# Binding the helical face of a DUF4258 protein

A glutamate sits in the middle of this site, a negative charge on a helix that also offers proline, valine and isoleucine for packing. The target is a bacterial DUF4258 domain-containing protein, and the binder is a nanobody. Nothing here is measured in a lab: structures are computed, and each effect is judged from the modelled interface.

Target sequence: MEGTKYFRDMLEERGINPSWVERAITTPEKVEDHDDGTRHFLRRIEEHENRWLRVVVNMRSQPNKAVTAFFDRRMRDKK

Starting nanobody: EVQLVESGGGLVQAGGSLRLSCVASGIITDRNPLAWYRQPPGNERDWVATIYLSIEIYADSVKGRFTVSRDNAKNTLYLQMNSLEPEDTATYYCWDRSRNIWGQGTLVTVSS

Predicted starting complex, target first:
């Protein structure tokens, strides 16, 4: 629960709508499993110029926790 | 196949609390995105909260007041609603995104 407040504050600070995060994790266009135990959910957000939103979740924690979310400019040229 | 049945709605005064339940007739797991939506009288159905992979996400209008949770052993999704306001008046629906199945809804009325 405490990590949830930090994540929510981050979304507000970055102007990321919580519904975009929900969309990314439930209906991702791409999913990456990383060696650090995180899973990255990626989705273009139609309301935000079809930019790629990356949501990072710590899959090792119990419970699993959202770590960060940001628009990943490195994905700009991907379909 | 799988059915969802909401319960726990009713009439409550502003500032009050209610706990909604959504019982699934089939198995649900952490990999099963489950959500609450609500439909105010005369309006469209609005997203309220989602739980997936133990991650809880809330619409801005309910954050800090509502808590979504699930008990996989009971195949049940919950919505704890605190500090209720008249604007929370709606029929509340649970949704299993993976199966695209909705419950029939439970009415919550918040009086001032």

Numbering runs sequentially along each chain, not by an antibody scheme. At the start, the binder's Thr50 and Arg97 meet that glutamate, target Glu22, while CDR2 supplies much of the packing. Each design is built on and compared with the incumbent, the best design so far.

## Design 1

The edit is asparagine in place of Leu53, a CDR2 residue that packs against target Phe41. It seems to hurt predicted binding badly, and the starting design stays. No reliable complex emerges, perhaps because a polar amide is a poor partner for an aromatic ring.

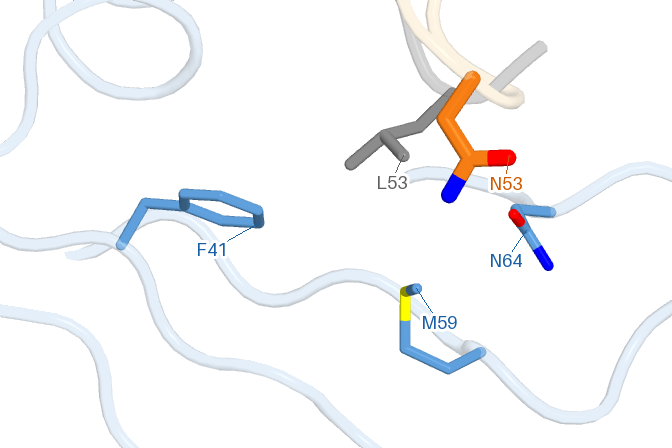
Asparagine in place of Leu53, overlaid on the earlier pose by target Phe41, Met59 and Asn64, with the old side chain gray, the new one orange and target residues blue. Each close-up shows one of several predicted models, with close polar atoms joined by dashes; the discussion ignores those that don't recur across predictions.

## Design 2

This design puts isoleucine in place of Asn32 in CDR1, with glycine in place of Ser54 and aspartate in place of Tyr58 in CDR2. Asn32 has no steady target contact, Ser54 rests on target Pro63, and Tyr58 grazes target Pro18. The edits shift predicted binding favorably, and all three enter the incumbent.

Asp58 forms a salt bridge with target Arg8, Gly54 only brushes target Pro63 and Asn64, and Ile32 makes no lasting contact. Leu53 gains packing on target Asn64 and Ile55 on target Ala66, though the binder's Lys63 now sits near the like-charged Arg8. The salt bridge is a plausible contributor, but no edit is isolated.

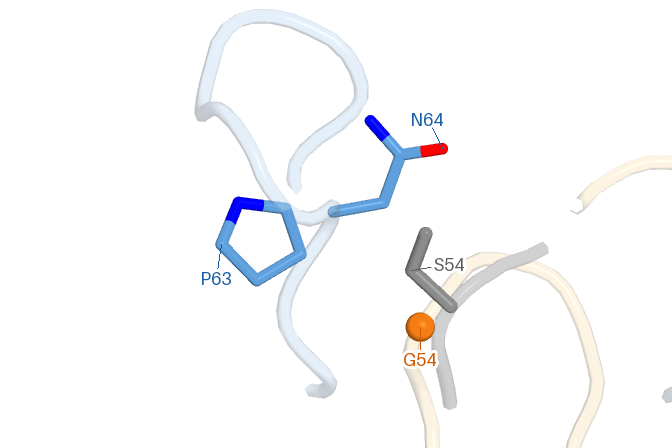
Glycine in place of Ser54, beside target Pro63 and Asn64.

## Design 3

The edits are phenylalanine in place of Tyr52, tyrosine in place of Leu53 and tyrosine in place of Asp58. In CDR2, Tyr52 packs on target Ile25 and Thr26, Leu53 on target Phe41, Met59 and Asn64, and Asp58 pairs with target Arg8. Predicted affinity falls far below the incumbent's, with no dependable pose. The lost hydroxyl, added bulk or removed charge could each be responsible.

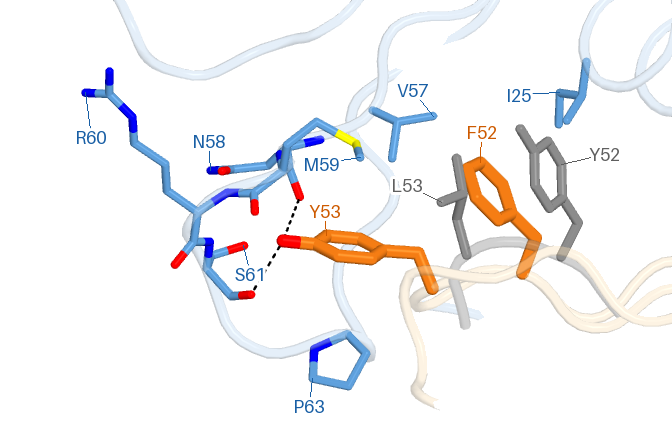
Tyrosine in place of Leu53 and phenylalanine in place of Tyr52, with target Ile25, Val57, Met59 and Pro63.

## Design 4

The edit is valine in place of Ile57, which lies against target Pro18, Val21, Glu22 and Ile25. It likely ties on predicted binding, so the incumbent stays. Valine loses Ile25 but keeps the rest, while neighboring contacts rearrange. This helical patch apparently accepts a slightly shorter hydrophobic side chain.

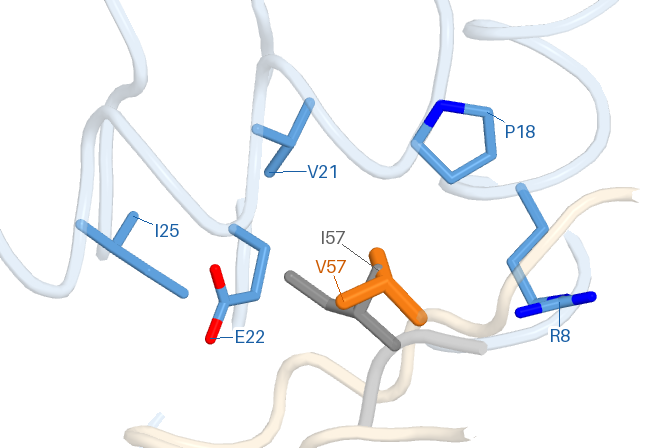
Valine in place of Ile57, among target Pro18, Val21, Glu22 and Ile25.

## Design 5

Here aspartate goes in place of Tyr52, whose ring covers target Ile25 and Thr26. The edit seems to hurt predicted binding severely and is dropped. The model cannot place the binder with confidence, probably because a small charged group replaces a broad packing surface.

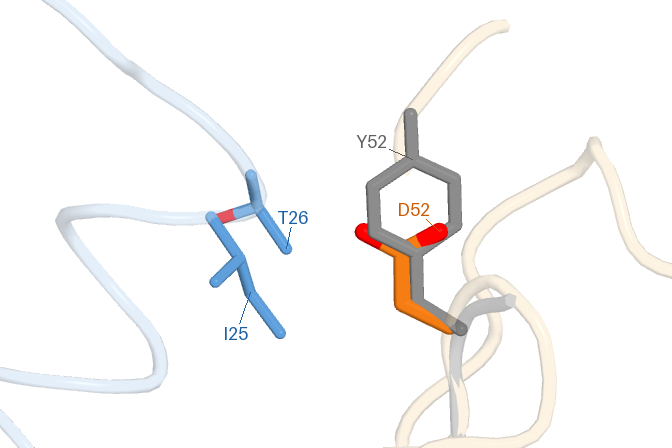
Aspartate in place of Tyr52, overlaid on the earlier pose by target Ile25 and Thr26.

## Design 6

Serine in place of Gly54 and tyrosine in place of Asp58 restore two starting residues. Gly54 skims target Pro63 and Asn64, and Asp58 bridges to target Arg8. The pair shifts predicted binding unfavorably, and the incumbent stands.

Ser54 packs on Pro63 again, Tyr58 only grazes Arg8 and target Pro18, and Leu53 loses Asn64. Since Ile32 is still present, the result suggests that Gly54, Asp58 or both contribute to the gain in design 2.

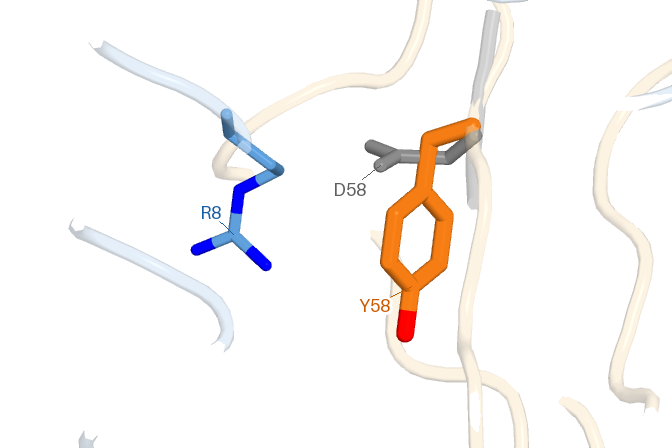
Tyrosine in place of Asp58, next to target Arg8.

## Design 7

CDR2 receives arginine in place of Tyr52, valine in place of Ile55 and threonine in place of Glu56. Tyr52 contacts target Ile25 and Thr26, Ile55 packs on target Ile25, Val57 and Ala66, and Glu56 brushes target Met1 and Thr4. Predicted affinity drops sharply, no trustworthy pose forms, and the edits are discarded. Another charge at 52 is a reasonable suspect, though it is not tested alone.

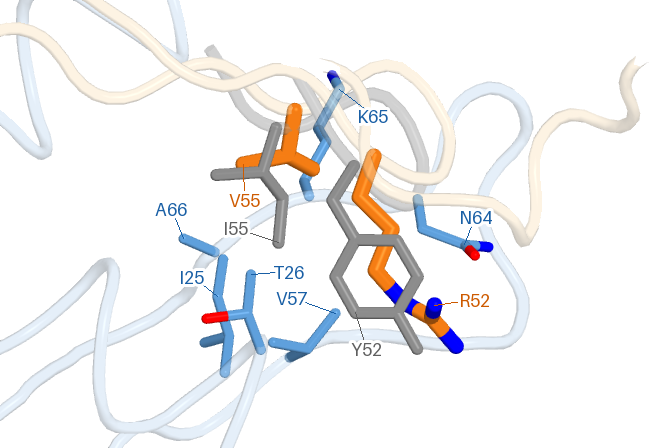
Valine in place of Ile55 and arginine in place of Tyr52, overlaid on the earlier pose by target Ile25, Thr26, Val57 and Ala66.

## Design 8

This design has tryptophan in place of Leu53 and methionine in place of Ile55. Leu53 touches target Phe41, Met59 and Asn64, and Ile55 touches target Ile25, Val57 and Ala66. It likely loses to the incumbent by a wide margin on predicted binding.

Met55 keeps the same partners. Trp53 loses Phe41 but gains a backbone hydrogen bond with Asn64, and Asp58 gains one to target Arg8. Losing Phe41 may matter, but the contacts do not fully explain so large a drop.

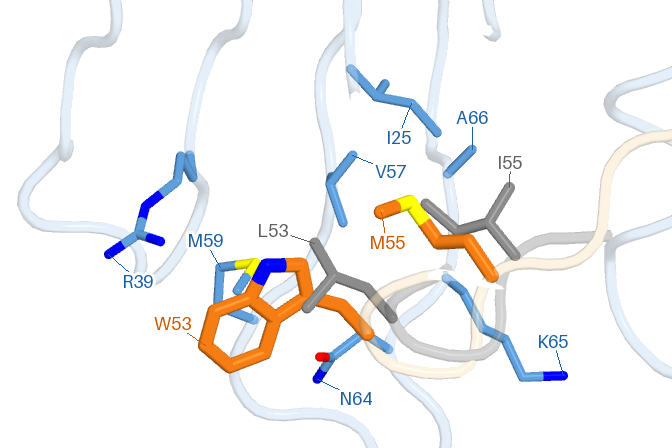
Methionine in place of Ile55 and tryptophan in place of Leu53, with target Ile25, Val57, Met59, Asn64 and Ala66.

## Design 9

The edits are isoleucine in place of Thr50, which hydrogen-bonds to target Glu22, and alanine in place of Ile55, which packs on target Ile25, Val57 and Ala66. Together they seem to hurt predicted binding greatly, leaving no credible pose, and neither is kept. Isoleucine cannot donate a side-chain hydrogen bond and alanine fills less space, so either could be the cause.

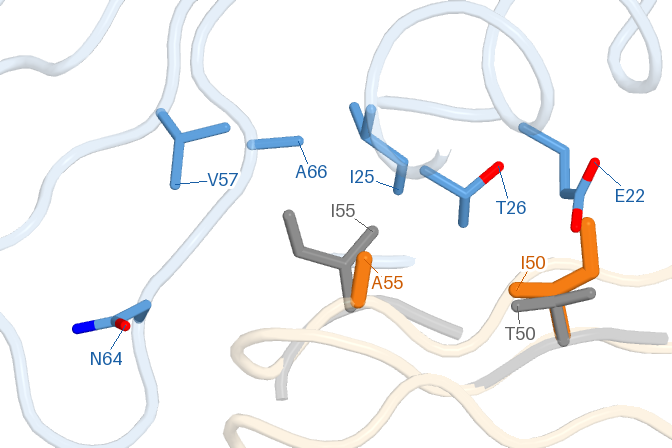
Alanine in place of Ile55 and isoleucine in place of Thr50, overlaid on the earlier pose by target Glu22, Ile25, Val57 and Ala66.

## Design 10

This design combines alanine in place of Thr50, lysine in place of Ile55 and histidine in place of Arg97. Thr50 bonds to target Glu22, Ile55 sits in its hydrophobic patch, and Arg97 of CDR3 rests on target Thr26. Predicted binding shifts very unfavorably, with no settled pose, and the incumbent stays. A lost hydrogen bond and a charge in a nonpolar spot are both plausible costs, and the histidine's share is unknown.

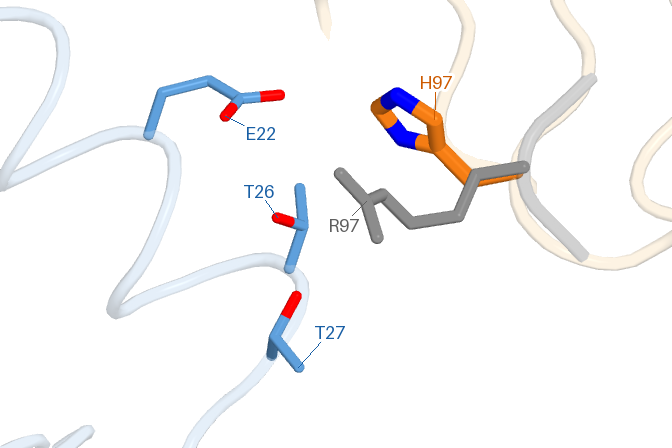
Histidine in place of Arg97, overlaid on the earlier pose by target Glu22, Thr26 and Thr27.

## Design 11

Valine in place of Ile55 now comes alone, at the position touching target Ile25, Val57 and Ala66. Predicted affinity roughly matches that of the incumbent, which is retained. Valine packs on target Val57 and Asn64, while Leu53 trades its packing on Asn64 for a backbone hydrogen bond. A branched hydrophobic residue appears to suffice, which turns suspicion in design 7 toward the other edits.

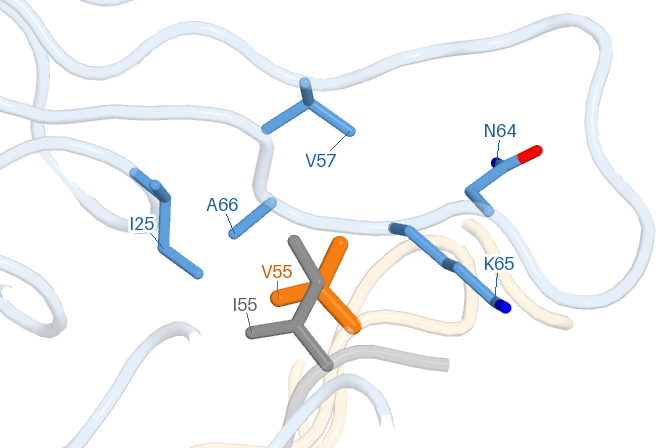
Valine in place of Ile55, with target Ile25, Val57, Asn64 and Ala66.

## Design 12

The edit is serine in place of Ile55, again facing target Ile25, Val57 and Ala66. It likely loses heavily on predicted binding and is set aside. No convincing complex forms, presumably because serine is too small and polar to pack as valine does.

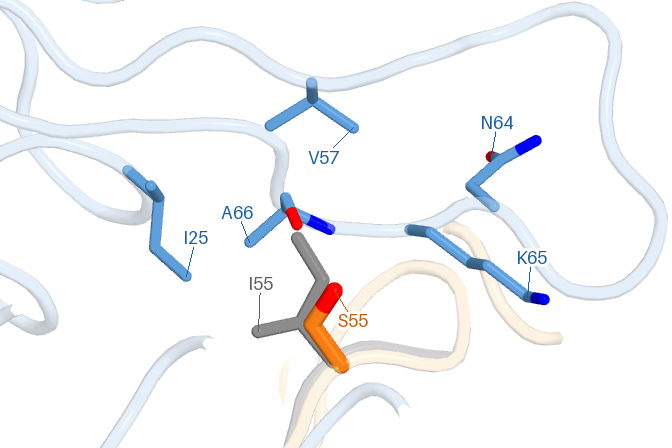
Serine in place of Ile55, overlaid on the earlier pose by target Ile25, Val57 and Ala66.

## Design 13

The edit is asparagine in place of Arg31, a CDR1 residue close to target Arg39. It seems to help predicted binding and joins the incumbent. Asn31 has no steady target contact, and Leu53 stops packing on target Asn64. The gain most likely comes from removing repulsion between two positive charges.

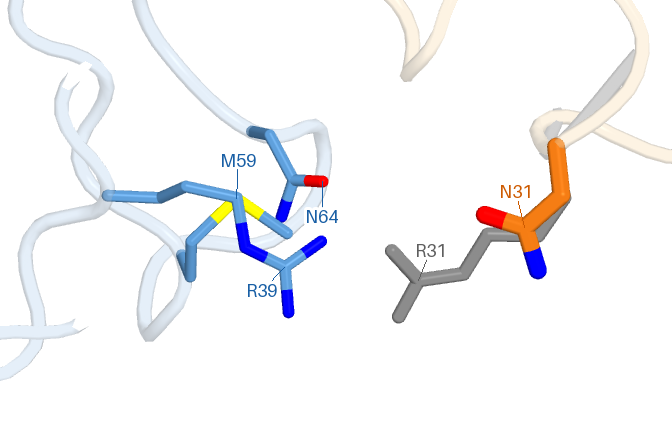
Asparagine in place of Arg31, with target Arg39, Met59 and Asn64.

## Design 14

The edits are isoleucine in place of Leu53, which packs on target Phe41, and threonine in place of Glu56, which just reaches target Thr4. They shift predicted binding favorably, and both are carried forward. Ile53 keeps Phe41 and adds a backbone hydrogen bond to target Asn64, while Thr56 makes no steady contact. Isoleucine may seat the loop better, but the two effects cannot be separated.

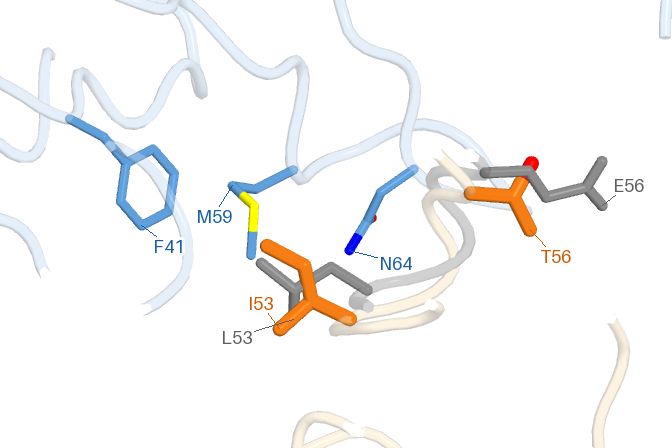
Isoleucine in place of Leu53 and threonine in place of Glu56, with target Phe41, Met59 and Asn64.

## Design 15

Leucine goes in place of Ile57, over target Pro18, Val21, Glu22 and Ile25. Predicted affinity is about level, so the incumbent stays. Leucine gives up Pro18, and the binder's Lys63 loses a salt bridge with target Asp9. As with valine, aliphatic character seems to matter more here than exact shape.

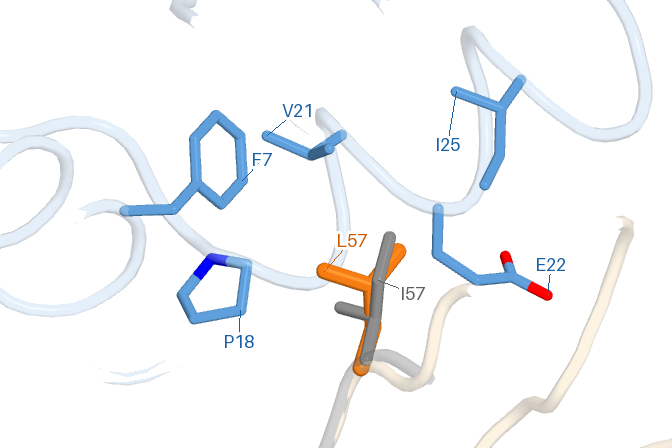
Leucine in place of Ile57, among target Pro18, Val21, Glu22 and Ile25.

## Design 16

The edit is tyrosine in place of Ile55, which now packs on target Val57, Asn64 and Lys65. It likely loses by a long way on predicted binding and is not kept. The model finds no secure pose, suggesting that the ring is too bulky for a spot that suits isoleucine and valine.

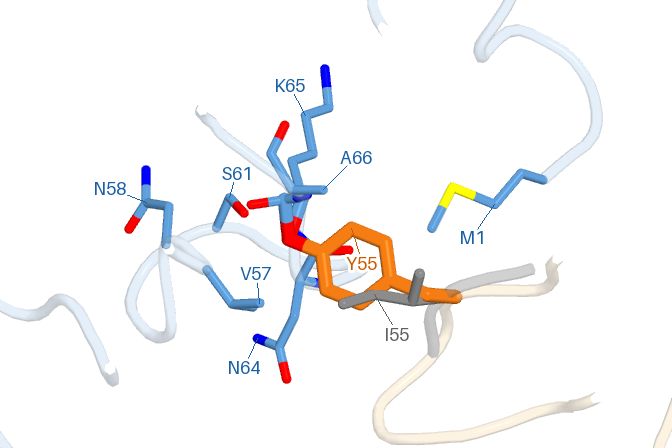
Tyrosine in place of Ile55, with target Val57, Asn64, Lys65 and Ala66.

## Design 17

This design has valine in place of Ile53, phenylalanine in place of Ile57 and isoleucine in place of Arg97. Ile53 meets target Phe41 and Asn64, and Ile57 covers the helix from target Pro18 to Ile25. Arg97 now forms a salt bridge with target Glu22, hydrogen-bonds to target Thr26 and packs on target Thr27. The set seems to hurt predicted binding severely, giving no reliable pose. Lost polar bonds, crowding at 57 or thinner packing at 53 could each explain it.

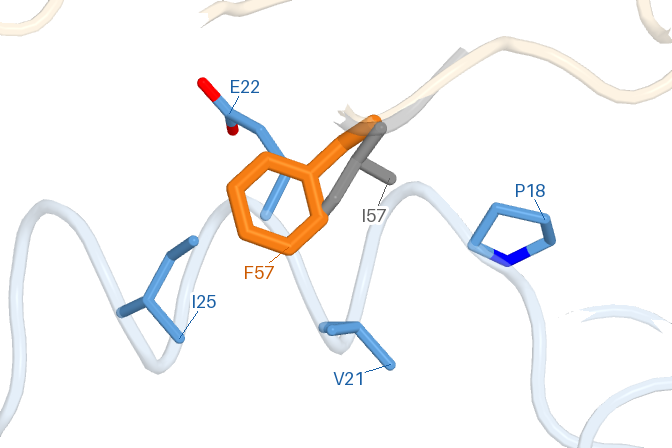
Phenylalanine in place of Ile57, overlaid on the earlier pose by target Pro18, Val21, Glu22 and Ile25.

## The best design

Design 14 is the best overall, with a confidently modelled interface and predicted binding far better than the start. It carries Asn31, Ile32, Ile53, Gly54, Thr56 and Asp58.

Final nanobody: EVQLVESGGGLVQAGGSLRLSCVASGIITDNIPLAWYRQPPGNERDWVATIYIGITIDADSVKGRFTVSRDNAKNTLYLQMNSLEPEDTATYYCWDRSRNIWGQGTLVTVSS

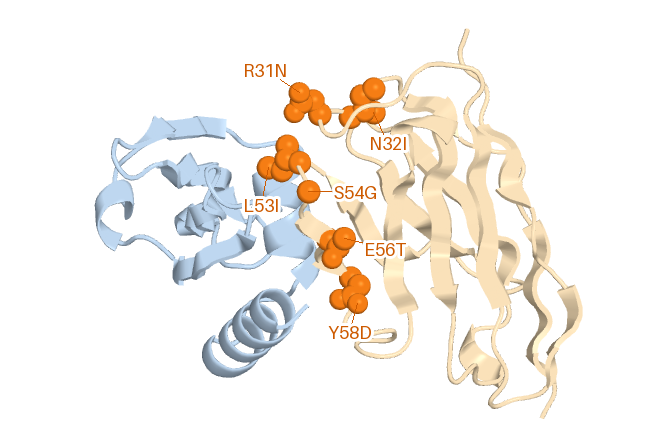
The final complex, with the target pale blue, the binder pale orange and side chains that differ from the start as orange spheres.

## What this target wants

The predictions favor a hydrophobic core in CDR2. Keep Tyr52 over target Ile25 and Thr26, and isoleucine or leucine at 53 against target Phe41. Position 55 suits isoleucine or valine against target Val57, and position 57 accepts isoleucine, valine or leucine against the helix. The binder's Trp47 and Pro33 also pack on that helix, though neither is varied.

Around the core, the models favor complementary polar groups. Thr50 and Arg97 engage target Glu22, although both are edited only alongside other positions. Asp58, best supported together with Gly54, joins framework Asp60 in pairing with target Arg8, and the binder's Lys63 meets target Asp9 and Glu12.

The predictions argue against a positive charge at 31 near target Arg39, aspartate at 52, asparagine at 53, and small polar or bulky aromatic residues at 55. Designs with aromatics at 53 or 57 also fare poorly in the models, though only in combination with other edits.